# Mutating a nanobody against a heavy-metal-associated domain

The starting design was a 125-residue nanobody (VHH) aimed at a heavy-metal-associated domain-containing protein from Comamonadaceae. All structures and binding effects here were computed, and none was measured.

Target sequence: MKHPLTVTGMTCGHCEKSVTRTVLRWDPQAQVHIDRAHNRVDVDTDKDITPLLALIATEGYPTTQATA

Starting nanobody: QVQLVESGGGSVQAGGSLRLSCAASGSTSSIRTMGWFRQAPGKEREGVAALPRLVDTTYYANSVKGRFTVSLDNAKNTVYLQMNSLKPEDTALYYCAASKRYIGGNIRTSSIDYWGQGTQVTVSA

Predicted starting complex, target first:
């Protein structure tokens, strides 16, 4: 299931790597698309997304679930 | 637009080795994952191996683990598939594939944005 997230603070070259690594460690079967210009990260996963929001935020990227 | 060009296919006897290469050109900065699929006659195209950029993860289909190795040369935008201990059931048309998404697990054709033309690998008993 695809979950759109609003992820702010992705202003550096390492931000995409850090966010992506966090998601894939949490769910190795996930797929991630990042659009930094719009503060959007789309996560395709079958797991409950709620713990992921906290994990991304802990890395320094405030995160909320967006509506489709 | 991205173009993918495969090379290195051919015929070998069982137990042999082949190395496939796939060079990407064009708008390659949009690519986030490169990998390989294969399609045997009468079967659906299946994911073989995939390597997302920027992260240290690699996917292999269970049927090729321990025998196949995928690697990426970022400077050349080239993905390789080293195939060792080849078996007759590895005979297939092998496709290079690229996605704009980071894919860490089992890759599906629906996740792929760009395909190569395919290169034939034939393994004789």
């Amino acid at each position: 299931m695809k979950h759109p997230l609003t992820v702010t603070g992705m202003t550096c070259g390492h931000c995409e790597k850090s966010v992506t690594r966090t998601v894939l460690r949490w769910d190795p079967q996930a797929q991630v698309h990042i659009d930094r210009a719009h503060n959007r990260v789309d996560v395709d996963t079958d797991k409950d997304i709620t713990p992921l929001l906290a994990l991304i935020a802990t890395e320094g990227y405030p995160t909320t679930q967006a509506t489709a | 637009q991205v173009q993918l060009v495969e090379s290195g296919g051919g015929s070998v006897q069982a137990g042999g080795s082949l190395r496939l290469s796939c060079a990407a050109s064009g708008s390659t900065s949009s690519i986030r994952t490169m990998g390989w699929f294969r399609q045997a006659p009468g079967k659906e195209r299946e994911g073989v191996a995939a390597l997302p950029r920027l992260v240290d993860t690699t996917y292999y289909a269970n049927s090729v683990k321990g025998r196949f190795t995928v690697s990426l040369d970022n400077a050349k935008n080239t993905v390789y598939l080293q195939m060792n201990s080849l078996k007759p059931e590895d005979t297939a048309l092998y496709y290079c594939a690229a996605s704009k998404r980071y894919i860490g697990g089992n890759i599906r054709t629906s996740s792929i944005d760009y395909w190569g033309q395919g290169t034939q690998v034939t393994v004789s008993a």

Numbering runs sequentially along each chain, not by an antibody scheme. The nanobody lay across a helix and a neighbouring strand of the target. Arg32 in CDR1 formed a salt bridge with target Glu16, while Leu54 and Val55 in CDR2 rested against the helix at Lys17, Thr20 and Arg21. CDR3 supplied the rest, touching target Glu16 and Thr20 and following the loop and strand from Pro28 to Val32.

Each variant was compared with the baseline, meaning the best design up to that point.

## 1. Ile103Asn

Ile103Asn in CDR3 made predicted affinity fall sharply. The isoleucine had packed against target Gln31, and with asparagine the model could not place the nanobody reliably. A shorter, polar side chain probably made a poor substitute for that nonpolar surface.

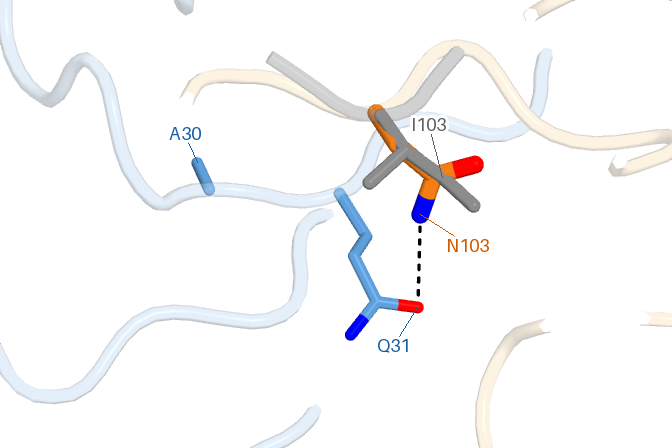
Ile103Asn beside target Ala30 and Gln31, with the old side chain gray, the new one orange and target residues blue. Here and below, any dashes link polar atoms that lie close in one sampled model; the description keeps to bonds found in a majority of the models.

## 2. Ser111Phe

Ser111Phe in CDR3 was computed to be unfavorable. Serine had hydrogen-bonded to target Gln31, which a phenyl ring cannot do. The variant's binding geometry was uncertain, so the lost bond and added bulk were only plausible causes.

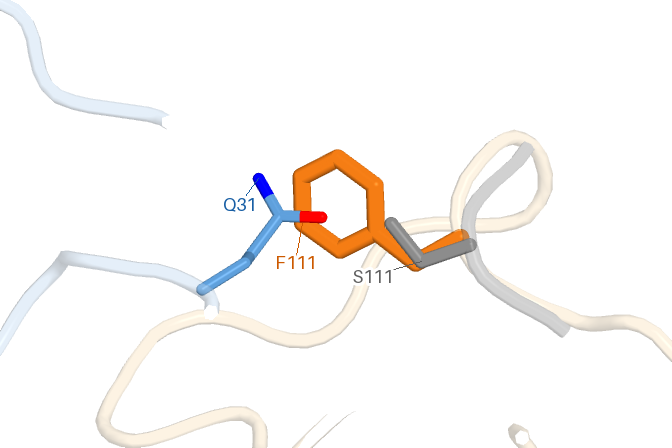
Ser111Phe with target Gln31.

## 3. Gly105Thr

With Gly105Thr in CDR3, predicted affinity rose. Threonine kept glycine's main-chain hydrogen bond with target Pro28 and added a side-chain bond to the same residue's backbone. That extra hold on the loop apparently outweighed the loss of a backbone hydrogen bond between binder Asn106 and target Gln29. This became the baseline.

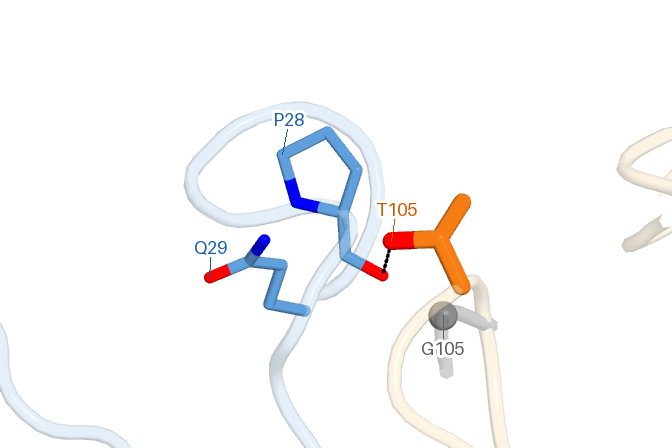
Gly105Thr next to target Pro28 and Gln29.

## 4. Asn106Arg

Asn106Arg in CDR3 left predicted affinity about level and was not kept. Arginine still leaned on target Gln29 and reached Asp46 for a salt bridge, but gave up a backbone hydrogen bond to Gln31. Binder Gly104 gained a main-chain bond with target Ala30, while binder Arg101 lost the baseline's salt bridge to target Asp44. The gains and losses seemed to cancel.

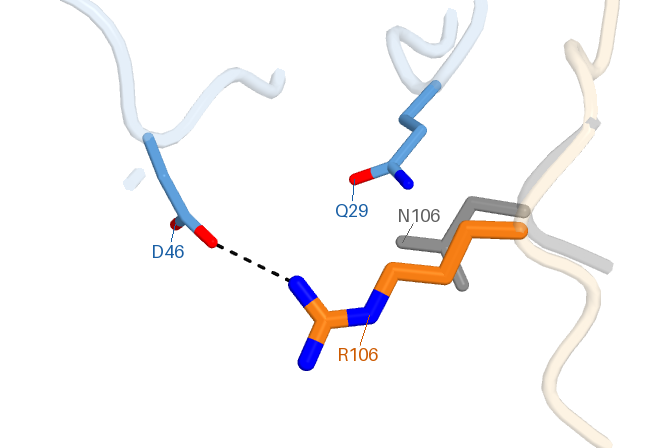
Asn106Arg with target Gln29 and Asp46.

## 5. Leu54Gln, Arg101Tyr and Ser111Gly

Leu54Gln in CDR2, combined with Arg101Tyr and Ser111Gly in CDR3, was strongly disfavored by the calculation. In the baseline, Leu54 packed against target Lys17, Arg101 engaged Gln31 and Asp44, and Ser111 hydrogen-bonded to Gln31. No dependable complex emerged, and the damage could not be assigned to any one mutation.

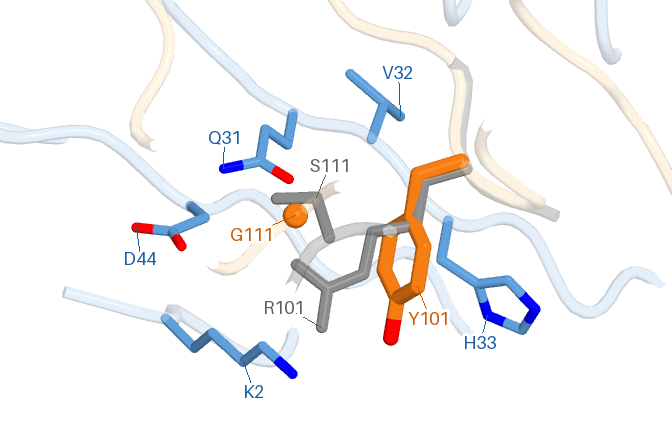
Arg101Tyr and Ser111Gly amid target Lys2, Gln31, Val32, His33 and Asp44.

## 6. Arg53Ile

Arg53Ile in CDR2 was computed to be roughly neutral. Neither side chain made lasting contact with the target, which probably explained why removing a charge mattered so little. The baseline stood.

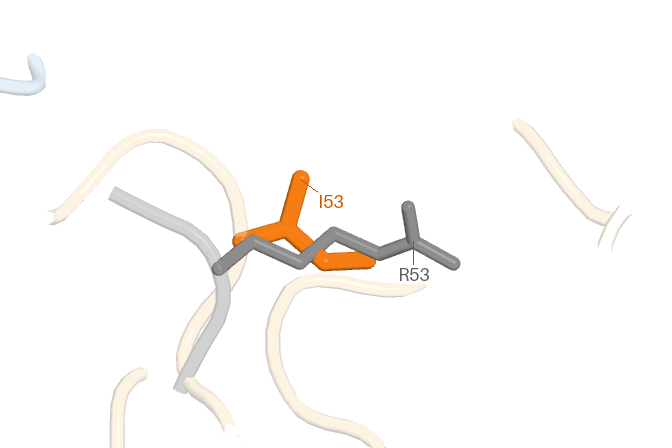
Arg53Ile, with no target residue near enough to show.

## 7. Gly104Gln

Gly104Gln in CDR3 hardly moved predicted affinity and was dropped. Where glycine had only grazed target Leu24, Pro28 and Ala30, glutamine packed against Leu24 and hydrogen-bonded to the Pro28 backbone.

Its neighbours shifted in exchange. Binder Thr105 lost its main-chain bond with target Pro28 and replaced binder Asn106 against target Gln29, while binder Val55 came off target Thr20. The larger residue appeared to redistribute contacts without a net gain.

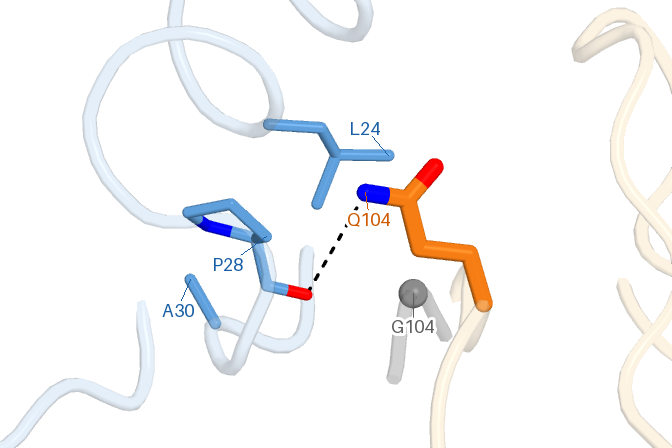
Gly104Gln near target Leu24, Pro28 and Ala30.

## 8. Pro52Leu, Arg101Lys and Asn106Arg

Together, Pro52Leu in CDR2 and Arg101Lys and Asn106Arg in CDR3 made the nanobody more likely to bind, by the model. Leu52 brushed target Leu24, where proline had made no steady contact. Lys101 lay against target His33, giving up arginine's contacts with Gln31 and Asp44, and Arg106 traded asparagine's contacts for a salt bridge with Asp46. Binder Val55 also gained packing against target Lys17, and binder Gly104 a main-chain bond with target Ala30.

All three mutations entered the baseline. Asn106Arg alone had been neutral, so the gain presumably needed at least one of the others.

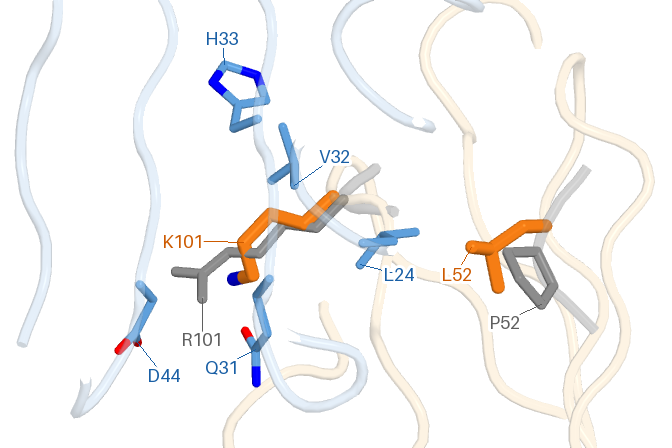
Arg101Lys and Pro52Leu with target Leu24, Gln31, Val32, His33 and Asp44.

## 9. Ser111Trp

Predicted affinity fell with Ser111Trp. The indole packed against target Ala30 and Gln31, but serine's hydrogen bond to Gln31 was gone. Taken with the phenylalanine result, this suggested that a small polar group suited this CDR3 position better than a large ring.

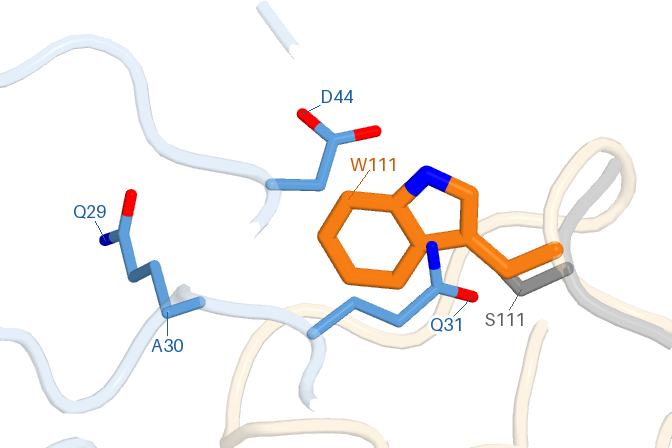
Ser111Trp among target Gln29, Ala30, Gln31 and Asp44.

## 10. Tyr102Met

Tyr102Met in CDR3 was computed to be highly unfavorable. Tyrosine had spanned the target's helix and strand, hydrogen-bonding to Glu16 and packing against Glu16, Thr20 and Val32. Methionine kept only the Thr20 packing and the main-chain bond with Val32, probably because it has neither a flat ring nor a hydroxyl. Binder Leu54 picked up target Glu16, but Val55 lost target Lys17 and Lys101 lost target His33.

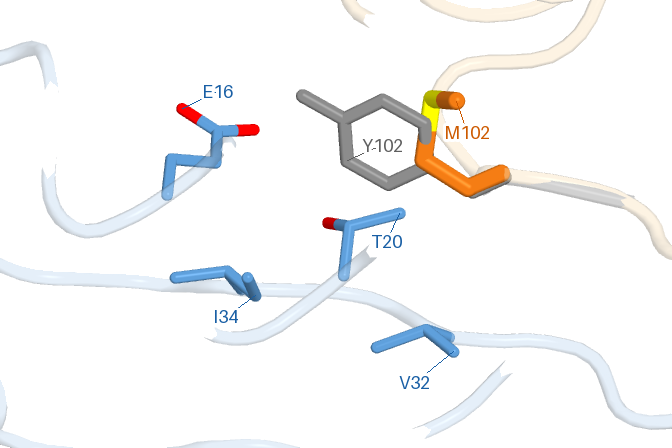
Tyr102Met with target Glu16, Thr20, Val32 and Ile34.

## 11. Ile112Phe

The calculation favored Ile112Phe in CDR3, which joined the baseline. Neither residue touched the target consistently, and binder Arg106 lost its salt bridge with target Asp46, so the contacts did not explain the gain. An effect on the loop's own shape was one possibility.

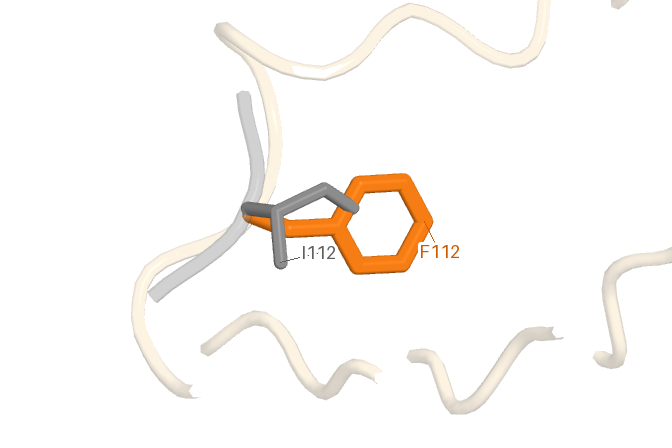
Ile112Phe, with no target residue within drawing range.

## 12. Tyr102Met

On the baseline carrying Phe112, Tyr102Met again lowered predicted affinity steeply. The hydrogen bond to target Glu16 and the packing against Glu16 and Val32 disappeared as before. Contacts gained by binder Leu54, Ile103 and Arg106, with target Glu16, Gln31 and Asp46 respectively, did not make up for them.

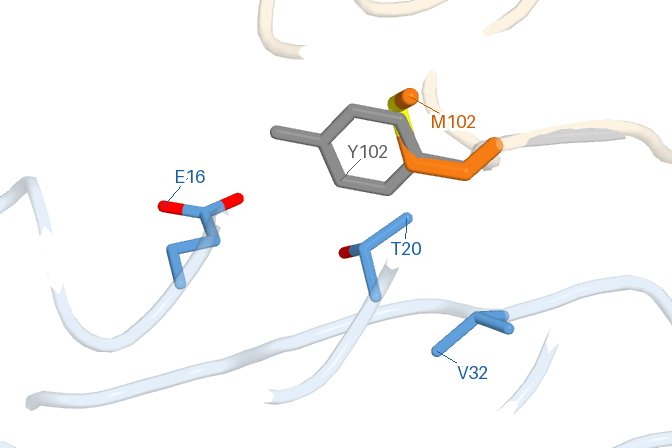
Tyr102Met beside target Glu16, Thr20 and Val32.

## 13. Tyr102Leu

Tyr102Leu made the nanobody far less likely to bind, by the model, which found no trustworthy placement for it. Like methionine, leucine is hydrophobic but cannot hydrogen-bond to target Glu16. Hydrophobicity alone seemed insufficient here, though these variants did not separate the value of the ring from that of the hydroxyl.

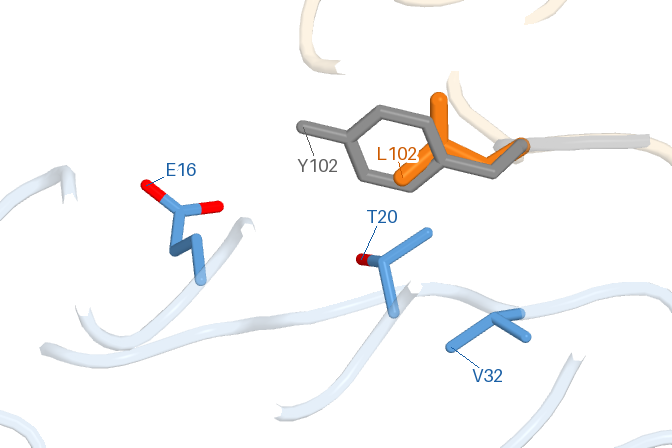
Tyr102Leu with target Glu16, Thr20 and Val32.

## 14. Lys100Arg

Lys100Arg in CDR3 made no appreciable difference to predicted affinity and was not carried forward. Both residues are long and positively charged, and both only skimmed target His33.

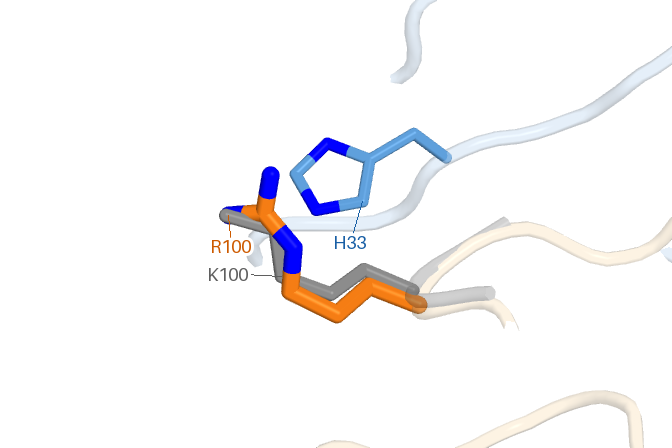
Lys100Arg near target His33.

## 15. Tyr59Asn

Tyr59Asn in CDR2 was computed to be favorable and became part of the baseline. Tyrosine had just grazed target Leu24, and asparagine made no steady contact. The new interactions were in CDR3, where Lys101 hydrogen-bonded to target Gln31 and Ile103 regained its packing against it. Removing a bulky peripheral ring may have let the nanobody settle better.

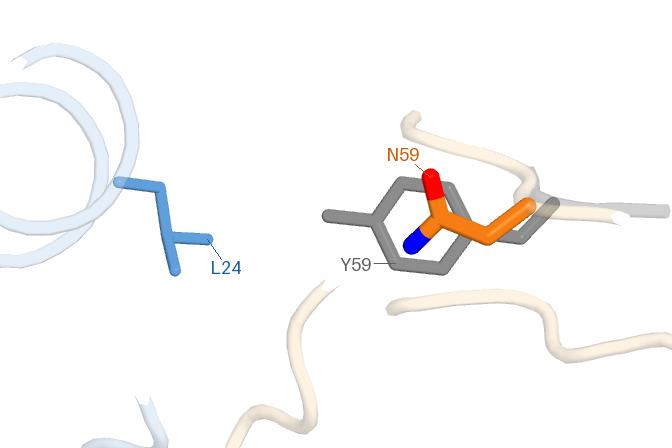
Tyr59Asn with target Leu24.

## 16. Thr109Pro

Predicted affinity was essentially unchanged by Thr109Pro in CDR3, so threonine stayed. Neither residue engaged the target steadily, and the loop apparently tolerated proline's rigidity.

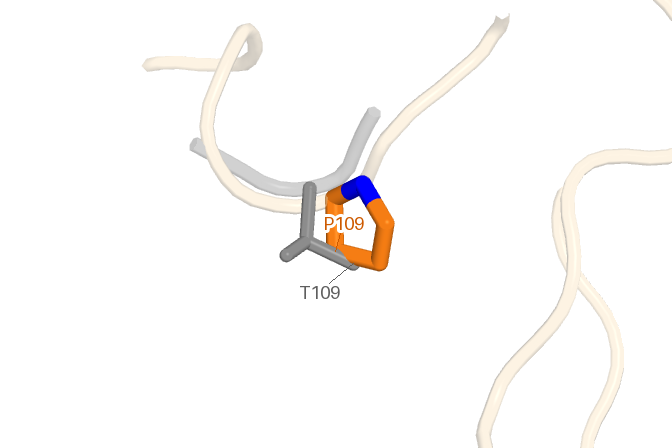
Thr109Pro, with no target residue close enough to include.

## The final design

The best design was variant 15, carrying Pro52Leu, Tyr59Asn, Arg101Lys, Gly105Thr, Asn106Arg and Ile112Phe. The calculation favored it over the start by a wide margin and placed its interface with confidence.

Final nanobody: QVQLVESGGGSVQAGGSLRLSCAASGSTSSIRTMGWFRQAPGKEREGVAALLRLVDTTNYANSVKGRFTVSLDNAKNTVYLQMNSLKPEDTALYYCAASKKYIGTRIRTSSFDYWGQGTQVTVSA

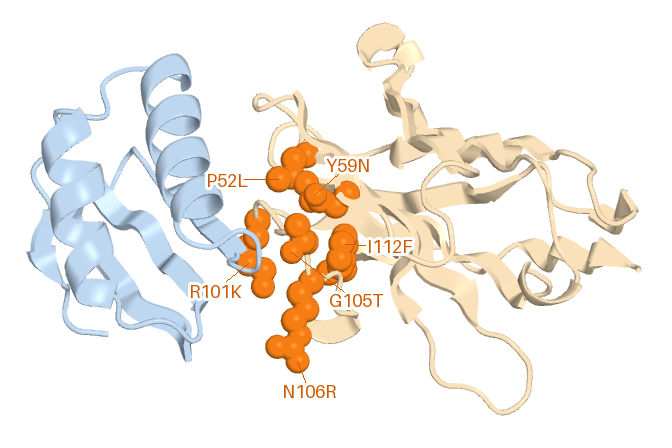
The whole final complex, with the target pale blue, the binder pale orange and side chains that differ from the start as orange spheres.

## What this target wants from a binder

The predictions favored tyrosine at binder position 102, bridging the target's helix and strand with its hydroxyl on Glu16. Around target Gln31, they favored nonpolar isoleucine at 103 and a small hydrogen-bonding serine at 111. Gly104 and Thr105 held the target backbone at Ala30 and Pro28, with threonine preferred over glycine at 105.

In the final model, binder Leu54 and Val55 covered the helix, and Lys101 met target Gln31 and His33. Binder Arg32, Arg106 and Arg108 paired with target Glu16, Asp46 and Asp44, respectively, although a new salt bridge did not by itself guarantee a predicted gain. Away from the main contacts, Asn59 and Phe112 were favored, perhaps indirectly.

The calculations argued against methionine or leucine at 102, asparagine at 103 and large aromatic residues at 111.